# Fitting a minibinder to a Leptotrichia flavodoxin family protein

Our target was a flavodoxin family protein from an unclassified Leptotrichia: MADLIAFYSRRGQNYFDGEIKEVKKGNTEIVAEKLQEMTGAEVFQIKQLVEYSDNYKICAEEAERDFNNNARPELDEYLQEPEKYDTIYLAYPNYCNTMPMVVFTFLEEYGFEGKTIKPICTNGGSGLGTSVRDIKKLCPNSTVTKGLSIDSSEIEKAEDLLKEWLEK

We began with this 66-residue minibinder: MEYKEFNAEGFFIEQFTYPDEDPDLVKVHYRITDPSGEVHFKNVVAPREQAGPKTALAWYRGLIFQ

Let's first walk around the site. The binder's helix, a strand and the loop between them lay against the target's glycine-rich stretch from Gly125 to Thr130, and against nearby Asn97. Around this, the target offered positive charges at Arg133 and Lys136, a negative charge at Asp151, and a hydrophobic patch at Tyr56 and Ala60.

Every structure and binding change here was predicted by computer, and none was measured. Each round tested a substitution on the best design so far, which we'll call the baseline.

## The binder's loops

Round 1 tried Gly62→Ala, at a loop position with no consistent target contact. In the prediction, it seemed not to matter for binding. The new methyl group met the target's Tyr15, perhaps too small a contact to count, and glycine stayed.

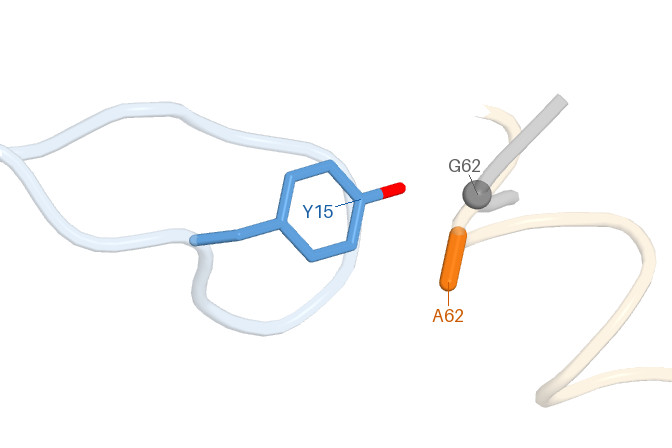
Gly62→Ala, with the old residue in gray, the new side chain in orange and the target's Tyr15 in blue. Dashes in these pictures mark polar contacts in a single prediction; some don't hold up in repeat predictions, and the text doesn't count them.

Round 2, Asp22→Arg, replaced a loop residue that rested against the target's Arg133. The computed verdict was a probable impairment. The arginine could not be placed reliably, so repulsion between the two positive charges is only a guess.

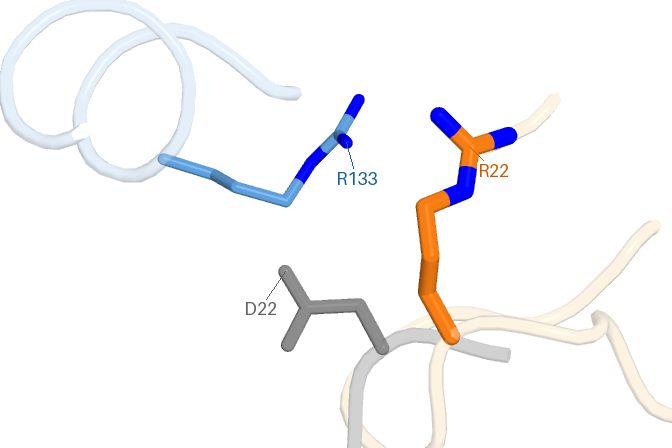
Asp22→Arg, shown with the target's Arg133.

Round 3 made Gln50→Leu, in the loop touching the target's Gly127. Predicted binding deteriorated versus the baseline. Again there was no trustworthy geometry, though a hydrocarbon side chain may be a poor partner for exposed, polar backbone.

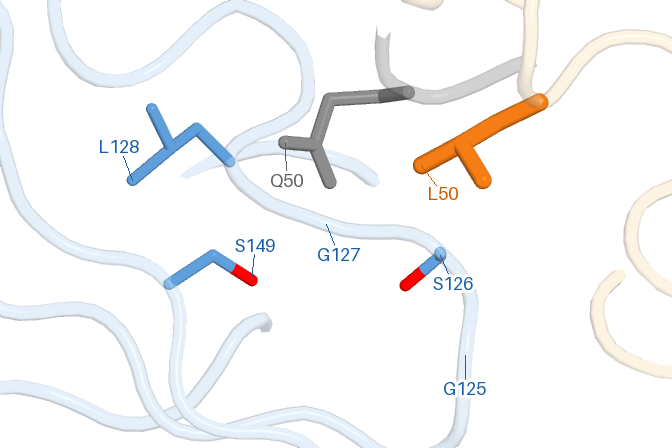
Gln50→Leu, with the target's Gly125 through Leu128 and Ser149.

For round 4, consider Asp22→Gln, which removed the charge beside the target's Arg133. Relative to the baseline, predicted affinity was lowered. The placement was too uncertain to interpret, but a lost attraction to Arg133 would fit both this and round 2.

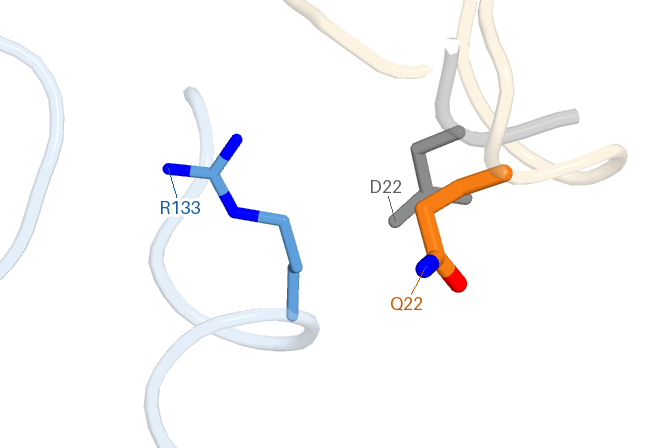
Asp22→Gln, shown with the target's Arg133.

Round 5, Asp24→Asn, neutralized a loop residue that formed a salt bridge with the target's Lys136. Modelled binding came out roughly equivalent, and aspartate stayed. The bridge disappeared, as did binder Phe65's contacts with the target's Tyr56 and Ala60. Meanwhile, binder Ala58 reached the target's Ser126, and binder Leu63 touched the target's Glu64 and made a backbone hydrogen bond with its Cys96. Gains may have offset losses.

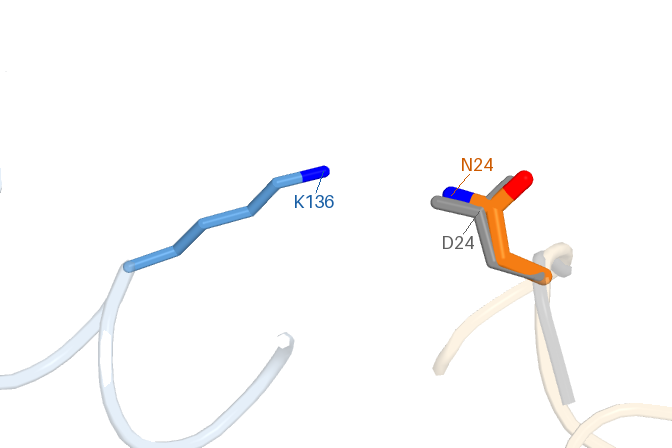
Asp24→Asn, shown with the target's Lys136.

Round 6, Asp22→Glu, lengthened the acid beside the target's Arg133. This seemed to make little difference to predicted binding, so the starting design remained our baseline. Glutamate still touched Arg133, suggesting that charge mattered more than length. Elsewhere, binder Phe65 left the target's Tyr56 and Ala60, while binder Ile64 reached the target's Tyr56 and Cys59, and binder Lys54 its Gly125.

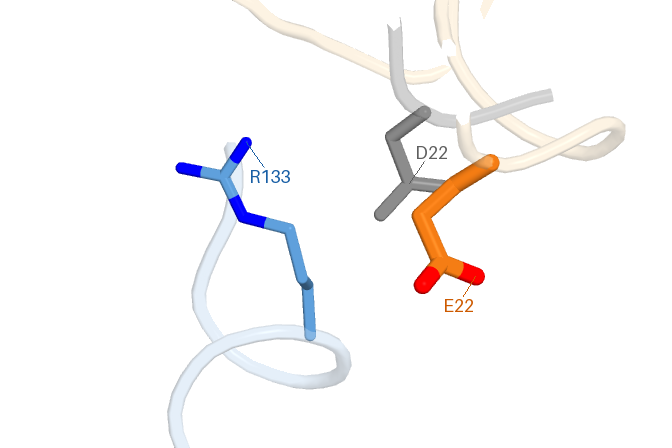
Asp22→Glu, shown with the target's Arg133.

## The target's glycine-rich loop and its flanks

Round 7 brought Thr55→Leu to the binder's helix, where threonine leaned on the target's Ser126 and hydrogen-bonded to its Gly125 backbone. The computed result was a probable improvement, and a large one, so leucine entered the baseline. It kept the Ser126 contact, and binder Lys54 now touched the target's Gly125. Leucine favors helices more than threonine does, and a steadier, better-seated helix may have outweighed losing the hydroxyl.

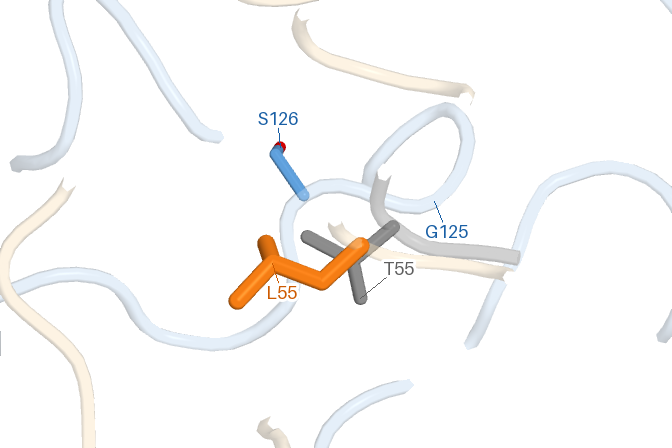
Thr55→Leu, with the target's Gly125 and Ser126.

Round 8, Leu25→Tyr, enlarged a loop residue lying against the target's Thr130 and Arg133. Modelled binding deteriorated versus the new baseline. Tyrosine stayed on Arg133 and hydrogen-bonded to its backbone, but left Thr130. Other contacts appeared, including a salt bridge from binder Asp20 to Arg133, yet binder Asp24 lost the target's Lys136 and binder Gln50 lost its Leu128. The bulky ring may have displaced a better arrangement.

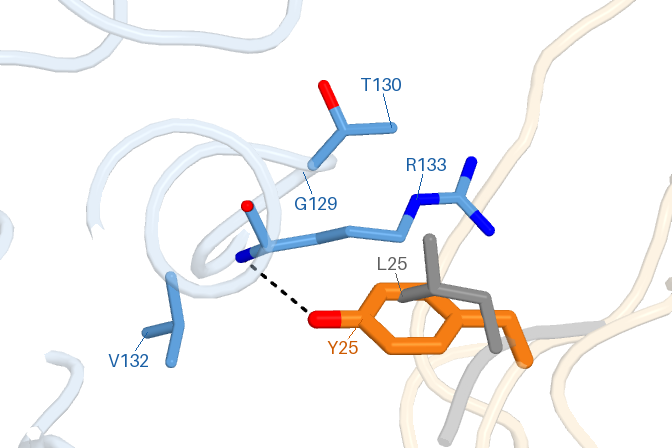
Leu25→Tyr, with the target's Gly129, Thr130, Val132 and Arg133.

For round 9, consider Val45→His. This strand valine touched the target's Thr130 and, through its backbone, hydrogen-bonded to the target's Asn97. Expected affinity fell relative to the baseline. Histidine preserved the hydrogen bond but lost Thr130, suggesting that valine's compact, nonpolar shape contributed something of its own.

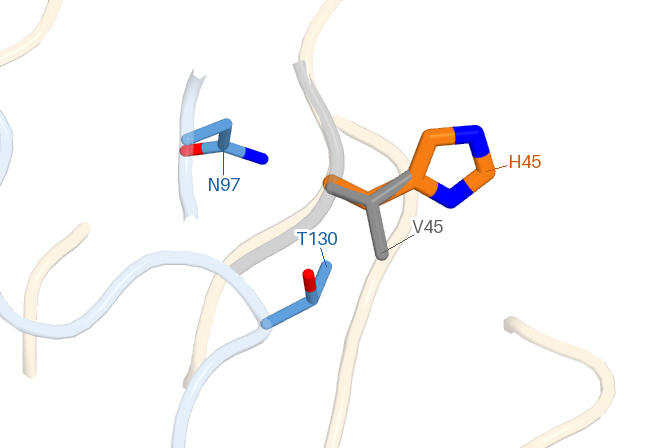
Val45→His, with the target's Asn97 and Thr130.

Round 10, Lys54→Tyr, replaced a helix residue that touched the target's Gly125 and formed a salt bridge with its Asp151. Predicted binding was far worse. Tyrosine still touched both and hydrogen-bonded to Asp151, while binder Phe65 slipped off the target's Ala63. A neutral hydrogen bond was probably a poor replacement for paired charges.

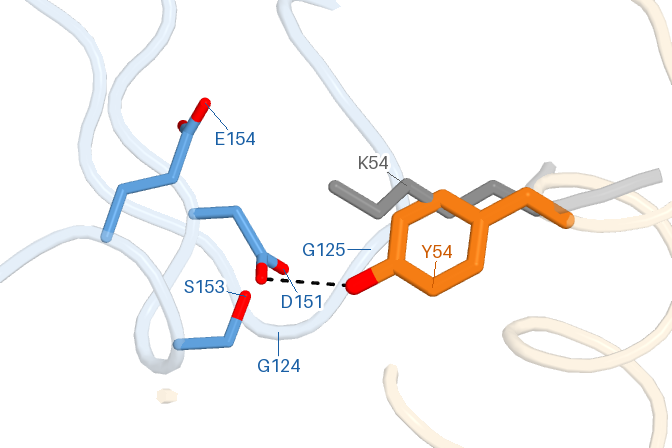
Lys54→Tyr, with the target's Gly124, Gly125, Asp151, Ser153 and Glu154.

## The binder's tail

Round 11 tried Phe65→Met. Phenylalanine sat among the target's Tyr56, Cys59, Ala60, Ala63 and Tyr95, with its backbone hydrogen-bonded to Tyr56. The substitution seemed to help predicted binding and joined the baseline. Methionine retained all of this except Ala63, and binder Gln66 gained hydrogen bonds to the target's Ser126 and Gly125 backbone. A flexible side chain may have covered the patch while letting its neighbor settle.

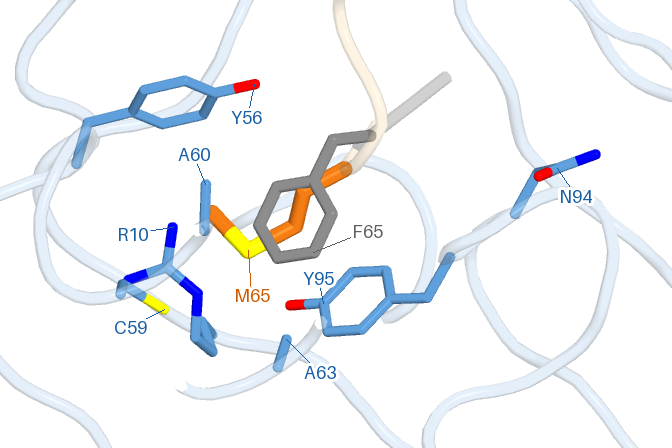
Phe65→Met, with target residues including Tyr56, Cys59, Ala60, Ala63 and Tyr95.

Round 12 made Ile64→Asp, where isoleucine lay against the target's Glu64 and shared a backbone hydrogen bond with its Cys96. The prediction was a probable impairment. Aspartate only grazed the target, and binder Gln66 lost hydrogen bonds to the target's backbone at Asn94, Gly124 and Gly125. Repulsion from Glu64, or the loss of nonpolar packing, could have loosened the tail.

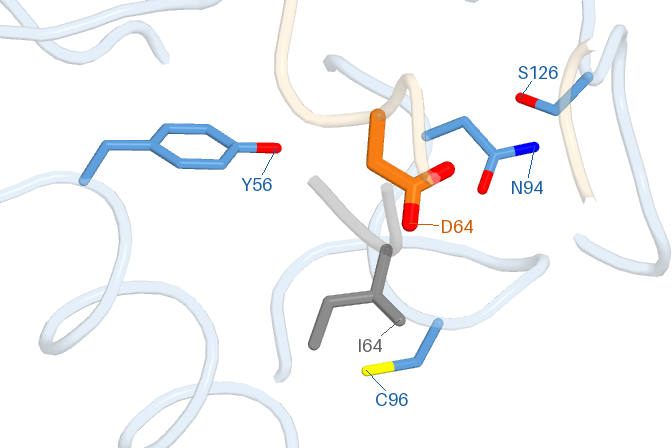
Ile64→Asp, with the old binder laid onto the new pose and the target's Tyr56, Asn94, Cys96 and Ser126.

## Across the binder's body

Round 13, Tyr18→Phe, removed a hydroxyl from a strand residue with no persistent target contact. Computed binding held about steady, and tyrosine stayed. Phenylalanine also remained clear of the target, which probably explains the indifference.

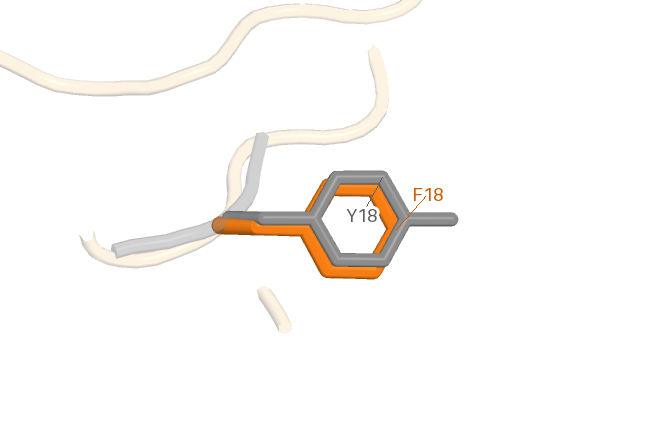
Tyr18→Phe, with no target residue close enough to draw.

For round 14, consider Gln50→Asp. Glutamine by now touched the target's Gly127 and Leu128 and hydrogen-bonded to the latter's backbone. Predicted affinity was raised, and aspartate entered the baseline. It kept Gly127 and the hydrogen bond, although it no longer pressed against Leu128. A short carboxylate may accept that bond more strongly, which would also fit round 3, since leucine's side chain cannot accept one.

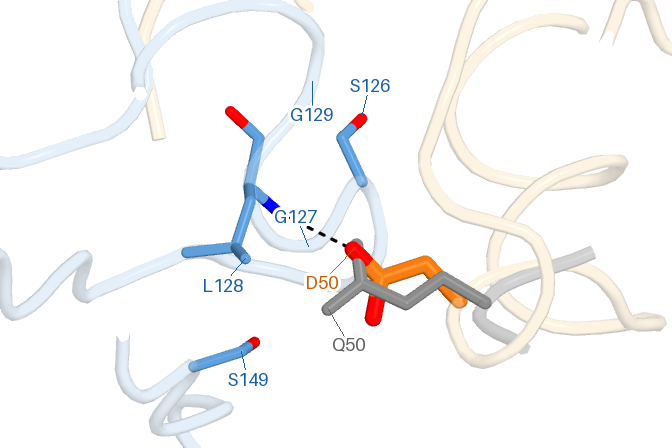
Gln50→Asp, with the target's Ser126 through Gly129 and Ser149.

Round 15 tried Leu55→Met, where leucine touched the target's Ser126 and shared a backbone hydrogen bond with its Gly125. Modelled binding was about equivalent, so leucine stayed. Methionine kept both interactions, while binder Trp59 hydrogen-bonded to Ser126 and binder Gln66 touched the target's Asn94. Apparently either helix-friendly, nonpolar residue could serve.

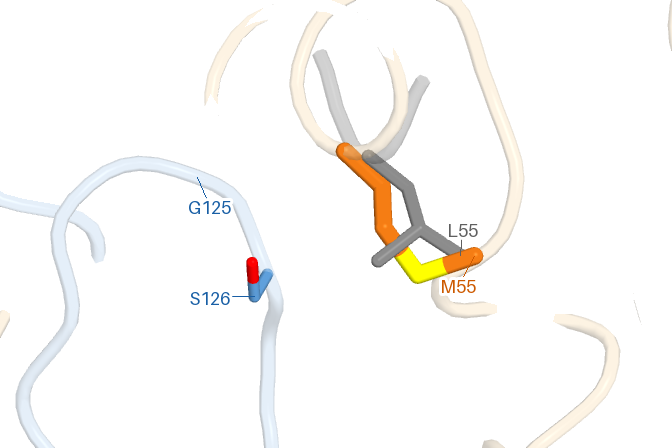
Leu55→Met, with the target's Gly125 and Ser126.

Round 16 applied Asp22→Gln to the current baseline, in which aspartate only brushed the target's Arg133. It seemed to hurt predicted binding. Glutamine actually made fuller contact with Arg133, so packing doesn't explain the result. Attraction between opposite charges needs no direct contact, and its loss may be the reason.

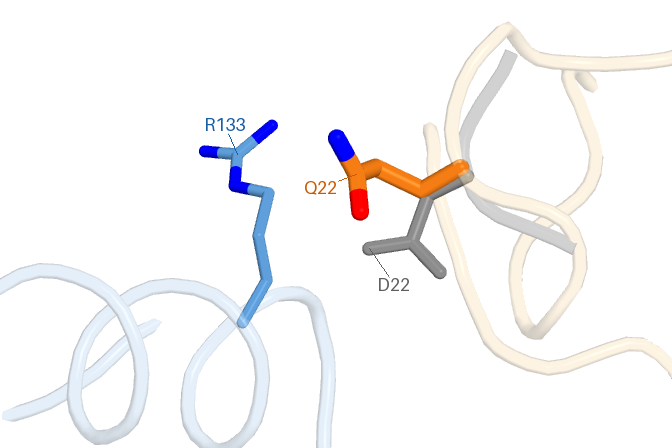
Asp22→Gln, drawn alongside the target's Arg133.

## The whole interface

The best design carried Thr55→Leu, Phe65→Met and Gln50→Asp. Its interface was modelled with confidence, and its predicted binding was far better than the starting design's.

Here is its sequence: MEYKEFNAEGFFIEQFTYPDEDPDLVKVHYRITDPSGEVHFKNVVAPREDAGPKLALAWYRGLIMQ

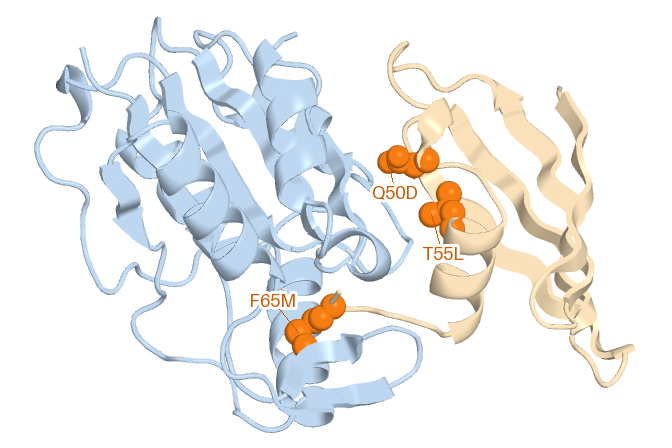
The final complex, with the target pale blue, the binder pale orange, and binder Asp50, Leu55 and Met65 as orange spheres.

So what did this target want? Along its glycine-rich loop, the predictions favored leucine or methionine at binder position 55 and a short hydrogen-bond acceptor, aspartate, at 50. On the flanks, they favored lysine at 54 facing the target's Asp151, and an acid at 22 near its Arg133. The salt bridge from binder Asp24 appeared more dispensable.

Near the target's Thr130 and Arg133, the predictions preferred the binder's aliphatic Val45 and Leu25 to the polar rings tried. In the binder's tail, they favored nonpolar Ile64 and flexible Met65, with Gln66 hydrogen-bonding to the target's backbone. They argued against removing the charge at binder position 22 or 54, putting leucine at 50, or placing an acid at 64.